Mutating a nanobody against a DUF4440 domain-containing protein

The target is a DUF4440 domain-containing protein from Alphaproteobacteria: MEDERIWAMEEKLWHGGDEVYETLVDENVVMSLPSEPFLFTRDQAKEAVKNTPRWEEVSFSDTKVNRPHEGLIVIGYQVEAKRGEETYRCYASSTMMRRGHEDWTVVHHSQVVPPKAVVDA

The starting nanobody, numbered sequentially rather than by an antibody scheme, is: QVQLVESGGGLVQAGGSLRLSCAASGFTFDVDLTAWYRQAPGKEREWVAAIIVNQDRERYADSVKGRFTISRDNAKNTVYLQMNSLKPEDTAVYYCNVLQRKSKKRSKFYWGQGTQVTVSA

Here is the predicted structure of the unmutated complex.
């Protein structure tokens, strides 16, 4: 899968709701997010997005792509996401696996928000 | 800036059909994801259907499978929702949304203003 398609898929993860979680996210995905319950199943993540406003604009920077084997892609990046007056920044990573011809799914996603004490110090 | 305009709503008897349109105004239709959602009075907004362009897939909520069809006409910058065998419980304001890629690793997400569908018993 070409880099452009990797980042297009990741953009959908940040903006999407039911349609993305049902099509691009593995049933057994492992998600680690900075809000309760912190470790999310696919259904929990889908429900959480349903109850929150969608991100309106997303930008990725400091990007890394690792292809350790055919059919396995690991990415890392910094993200800035905006909605209304809110701005959210974190460092994120995802793992994508090929399941078939032109069929890729997210099997892992995590977000790290630097601790305030580390940022302020 | 992107404007999304839904049209084709109205009043129809149960068992009837309507075709909704979601037209992009003032921009080239360079979108990666388009979805329809609906919201009935006093209820949460719910997903109805989606097209994921780079996977060439249509997906539907269980409640509308076999009755609704989503399609896209790139030449007209328009997404359609064909609604057949309409039921009173389909009564809602229908919204389209799009995920637009602005450049590599930068994306924006838009909602339309909505179109009312009323299905009488």

All structures and outcomes here come from computed predictions of the interface, and no affinity has been measured.

Problem: What happens when binder aspartate 32, in CDR1, is mutated to threonine?

Solution: The variant scores far above the starting design and becomes the baseline. Aspartate forms a salt bridge with target Lys12, whereas threonine only grazes it. Elsewhere, binder Asn54 gains a hydrogen bond to that lysine, binder Arg59 gains one to target Thr23, and binder Leu33 shifts from target Glu19 to Val20. These rearrangements may outweigh the lost charge pair.

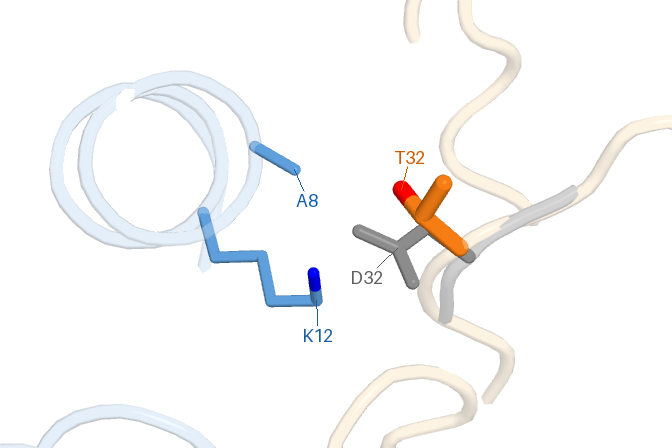
Aspartate 32 to threonine beside target Ala8 and Lys12, with the old side chain gray, the new one orange and target residues blue. Each close-up shows one of several predicted models, with close polar atoms joined by dashes; a bond that most other predictions lack is treated as absent in the text.

Problem: How does the binder fare with asparagine 54 to glycine and arginine 59 to leucine, both in CDR2?

Solution: It scores level with the baseline, so neither mutation is kept. Glycine gives up hydrogen bonds to target Arg5 and Lys12. Leucine still rests against target Thr23, but its side chain cannot hydrogen bond. Packing also shifts elsewhere, and the contacts do not show why these losses are tolerated.

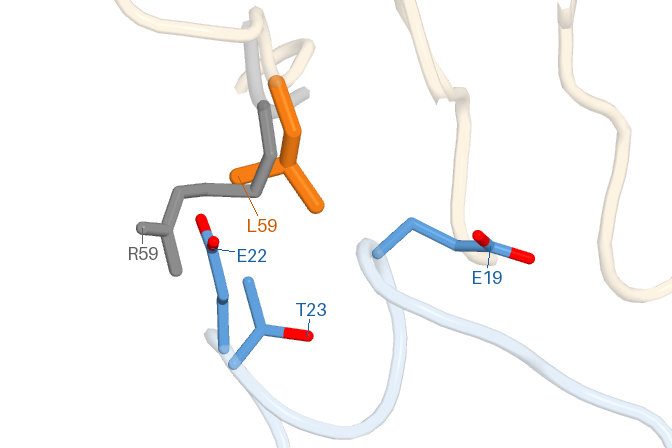
Arginine 59 to leucine, with target Glu19, Glu22 and Thr23.

Problem: What does isoleucine 52 to phenylalanine do in the binder's CDR2?

Solution: This mutation scores above the baseline and is carried forward. Isoleucine touches target Lys12, Thr23 and Leu24. Phenylalanine keeps those contacts and also reaches target Glu19 and Val20, suggesting that a broad ring fills the space against these helices more completely.

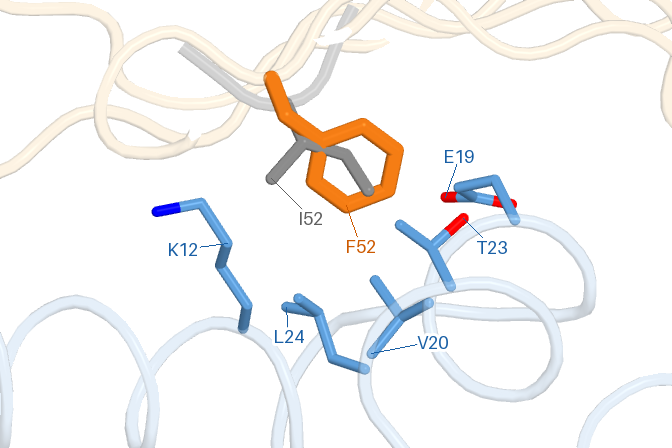
Isoleucine 52 to phenylalanine among target Lys12, Glu19, Val20, Thr23 and Leu24.

Problem: In the binder's CDR3, what comes of lysine 108 to arginine?

Solution: The score is about the same, and lysine stays. Both side chains lie against target Glu57, and arginine adds a salt bridge to it. Lysine already supplies a positive charge here, which may leave little to gain.

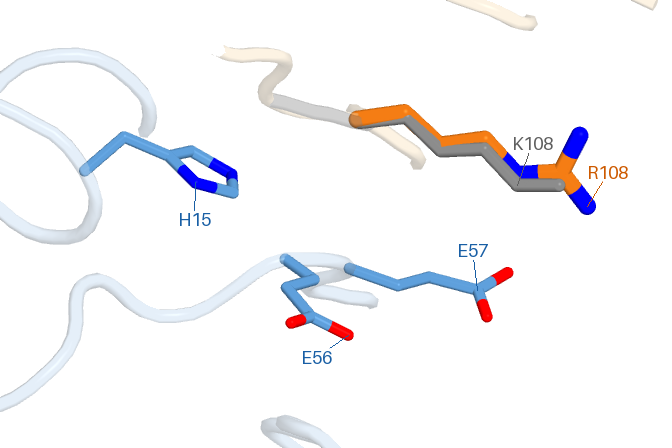
Lysine 108 to arginine near target His15, Glu56 and Glu57.

Problem: What if the binder combines asparagine 54 to aspartate in CDR2 with leucine 99 to isoleucine in CDR3?

Solution: Together they score above the baseline, and both are kept. Aspartate trades hydrogen bonds to target Arg5 and Lys12 for a salt bridge with Lys12, a natural partner for an acid. Isoleucine stays against target Lys12 and His15 but leaves Glu11. The charge pair is a plausible benefit, though neither mutation is tested alone.

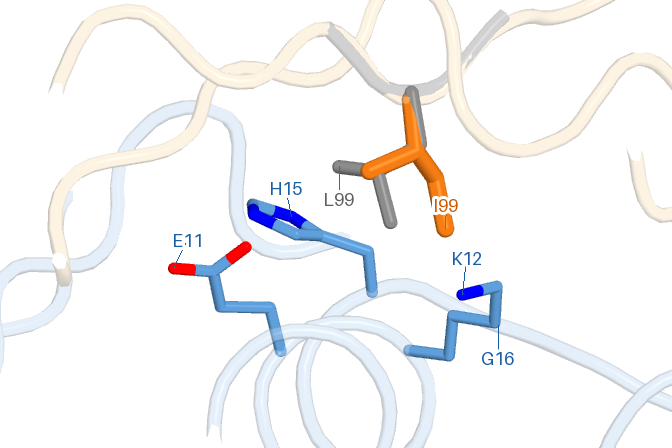
Leucine 99 to isoleucine, with target Glu11, Lys12, His15 and Gly16.

Problem: How does arginine 106 to methionine in CDR3 affect the binder?

Solution: The variant roughly ties with the baseline and is set aside. A salt bridge with target Glu57 becomes simple packing against the same residue, so that charge pair appears dispensable.

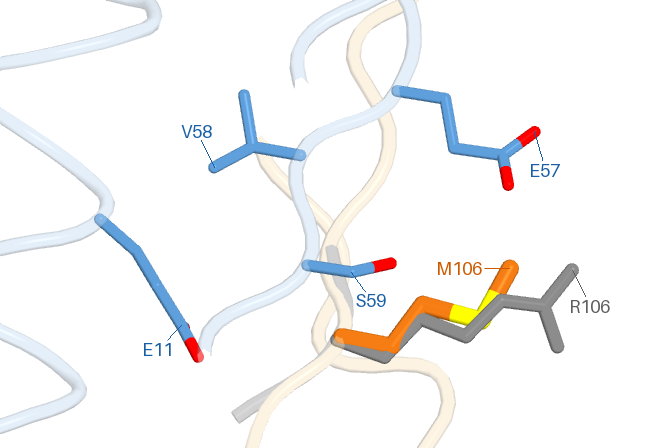
Arginine 106 to methionine beside target Glu11, Glu57, Val58 and Ser59.

Problem: What follows from alanine 50 to aspartate in the binder's CDR2, paired with serine 107 to alanine in CDR3?

Solution: The pair scores far below the baseline and is dropped. No reliable binding pose is predicted, leaving only the old contacts as clues. Binder Ala50 sits against target Glu19, where another acid could be repelled. Binder Ser107 hydrogen bonds to target His15, and alanine lacks the hydroxyl to do so. Either mutation, or both, could be responsible.

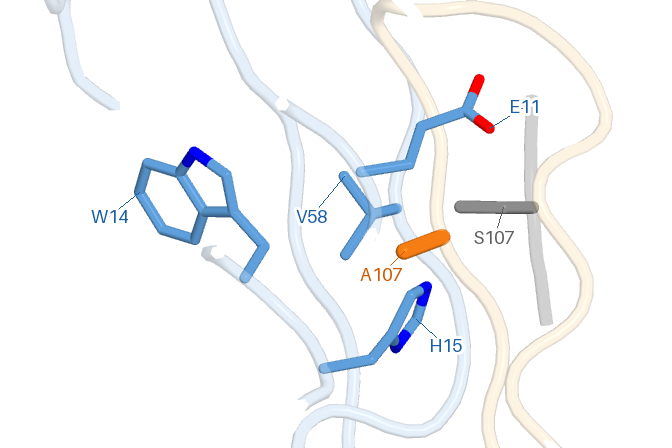
Serine 107 to alanine, overlaid on the baseline pose, with target Glu11, Trp14, His15 and Val58.

Problem: What about lysine 104 to glycine with serine 107 to asparagine, both in the binder's CDR3?

Solution: This variant lands far below the baseline, which stands. Its placement on the target is uncertain. In the baseline, binder Lys104 touches target Glu4, while binder Ser107 sits among target Glu11, His15 and Val58. Glycine might loosen the loop and asparagine might crowd that site, but their effects cannot be separated.

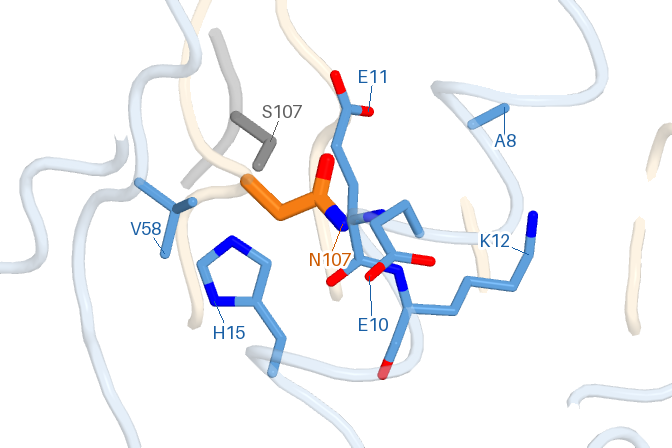
Serine 107 to asparagine, overlaid on the baseline pose, near target Glu11, His15 and Val58.

Problem: How does the binder respond to arginine 57 to threonine in CDR2 plus phenylalanine 109 to tyrosine in CDR3?

Solution: It scores far below the baseline, and both mutations are discarded. Threonine loses arginine's salt bridge with target Asp103 and its contact with target Thr23. Tyrosine preserves the ring's contacts and adds a hydrogen bond to target Arg54, but binder Trp111 loses its contact with that arginine. The cost could arise at either site.

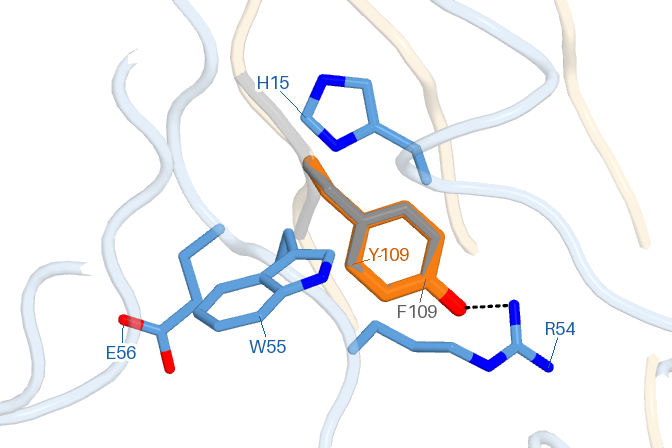
Phenylalanine 109 to tyrosine, with target His15, Arg54, Trp55 and Glu56.

Problem: What does mutating binder serine 107 to valine do by itself?

Solution: Valine scores far below the baseline, so serine remains. The backbone hydrogen bond with target Val58 survives, but the hydrogen bond to target His15 disappears. Binder Asn97 picks up that histidine, while binder Arg57 and Arg59 each lose an interaction with target Thr23. This lone mutation shows that the position matters, probably because serine is both small and polar.

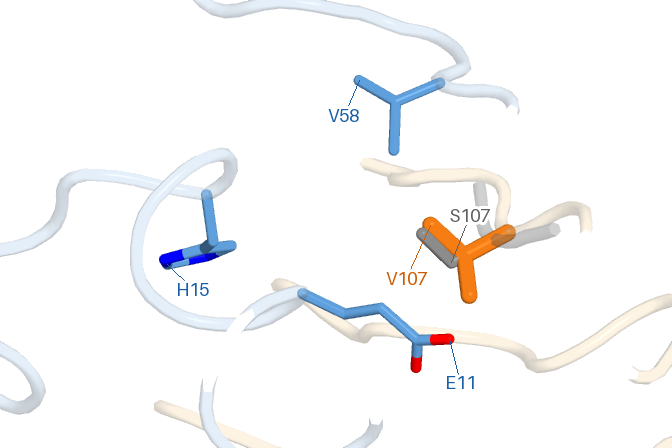
Serine 107 to valine among target Glu11, His15 and Val58.

Problem: Where does arginine 57 to lysine leave the binder?

Solution: The score hardly moves, and arginine is retained. Lysine keeps the salt bridge with target Asp103, while losing both the contact with target Thr23 and the close approach to the like-charged target Arg99. The positive charge may be what counts, which would also fit the threonine variant.

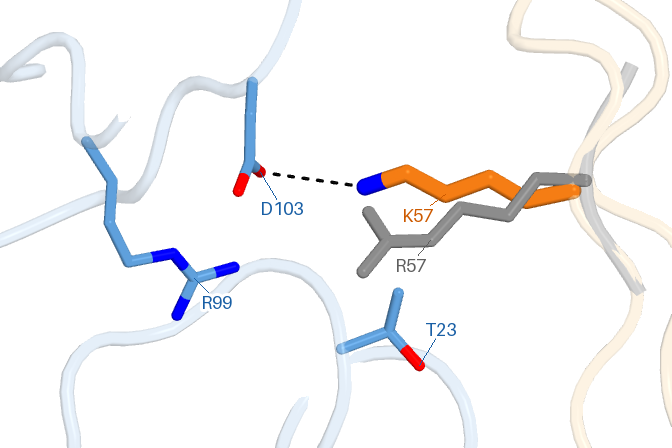
Arginine 57 to lysine near target Thr23, Arg99 and Asp103.

Problem: What is the effect of reversing a binder charge with arginine 106 to aspartate?

Solution: It scores on a par with the baseline and is not adopted. The salt bridge with target Glu57 gives way to a hydrogen bond with target Ser59. As with methionine, this position seems not to need a positive charge.

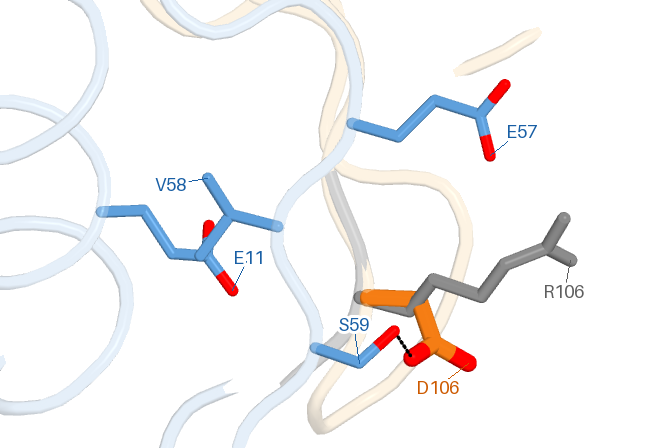
Arginine 106 to aspartate, with target Glu11, Glu57, Val58 and Ser59.

Problem: How do serine 107 to arginine and phenylalanine 109 to tyrosine work together in the binder?

Solution: They score far below the baseline and are rejected. The prediction yields no trustworthy pose from which to read new contacts. Arginine is probably too bulky for serine's place beside target Glu11 and His15, although tyrosine may contribute too.

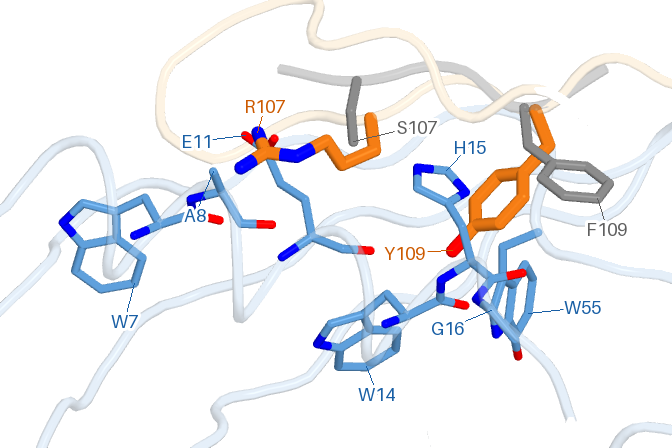
Serine 107 to arginine and phenylalanine 109 to tyrosine, overlaid on the baseline pose, near target Trp7, Glu11, His15 and Trp55.

Problem: What happens with phenylalanine 109 to glutamate in the binder?

Solution: The variant scores below the baseline, so the ring stays. Glutamate forms a salt bridge with target Arg54 and keeps the backbone bond to target Glu56, but no longer packs against Glu56. The binder's framework also loses a Tyr37 hydrogen bond to target Asp18 and a Trp47 contact with target Glu22. The new charge pair apparently cannot make up for these losses.

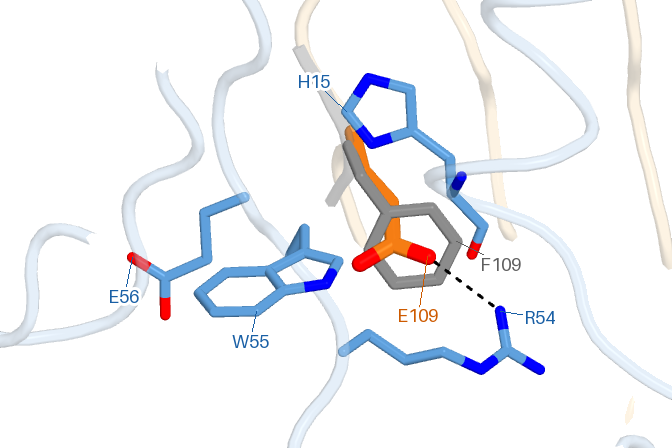
Phenylalanine 109 to glutamate beside target His15, Arg54, Trp55 and Glu56.

Problem: What does lysine 105 to arginine change in the binder's CDR3?

Solution: The score is essentially unchanged, and the baseline holds. Arginine retains packing against target Trp7 and Phe60, the backbone bond to Phe60 and the hydrogen bond to target Thr63. It adds a salt bridge with target Glu4 but stops packing against Thr63, perhaps an even trade.

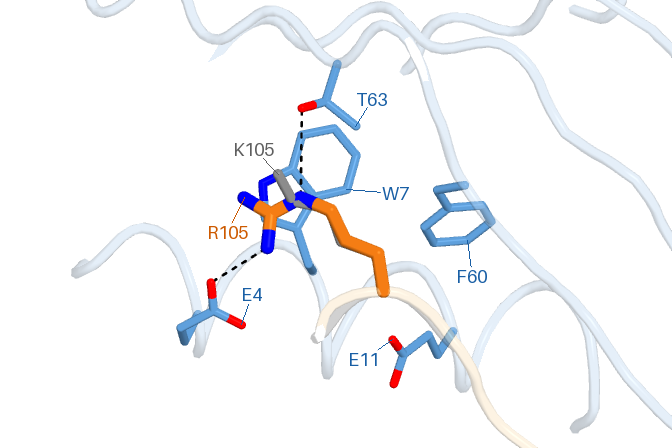
Lysine 105 to arginine among target Glu4, Trp7, Glu11, Phe60 and Thr63.

The best design carries aspartate 32 to threonine, isoleucine 52 to phenylalanine, asparagine 54 to aspartate and leucine 99 to isoleucine. It scores far above the start, with a confidently predicted interface.

Its sequence is: QVQLVESGGGLVQAGGSLRLSCAASGFTFDVTLTAWYRQAPGKEREWVAAIFVDQDRERYADSVKGRFTISRDNAKNTVYLQMNSLKPEDTAVYYCNVIQRKSKKRSKFYWGQGTQVTVSA

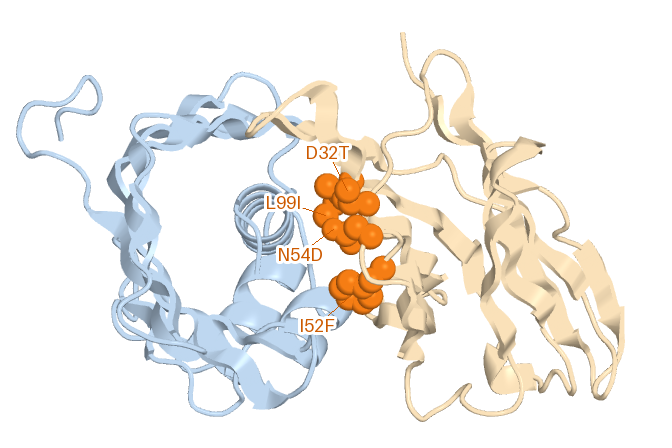
The final complex, with the target pale blue, the binder pale orange and side chains that differ from the start as orange spheres.

The predictions favor a binder whose CDR3 runs along a target strand, with binder Lys105, Ser107 and Phe109 making backbone hydrogen bonds to target Phe60, Val58 and Glu56, respectively. Binder position 107 appears to need a small side chain that hydrogen bonds to target His15. Phenylalanine is preferred at 109, while 105 and 108 accept lysine or arginine, and 106 tolerates positive, neutral or negative side chains.

Against the target's helices, the favored binder has threonine rather than aspartate at 32 and an aromatic ring at 52. It pairs an acid at 54, facing target Lys12, with isoleucine at 99. A positive residue at binder position 57 meets target Asp103, and the binder's framework residues Tyr37, Trp47 and Trp111 supply further contacts, though none is mutated here.

The predictions argue against replacing binder Ser107 or putting glutamate at 109. An acid at 50, threonine at 57, glycine at 104 and tyrosine at 109 are suspect, but only on the evidence of paired mutations. An extra salt bridge alone is no guarantee of better predicted binding to this target.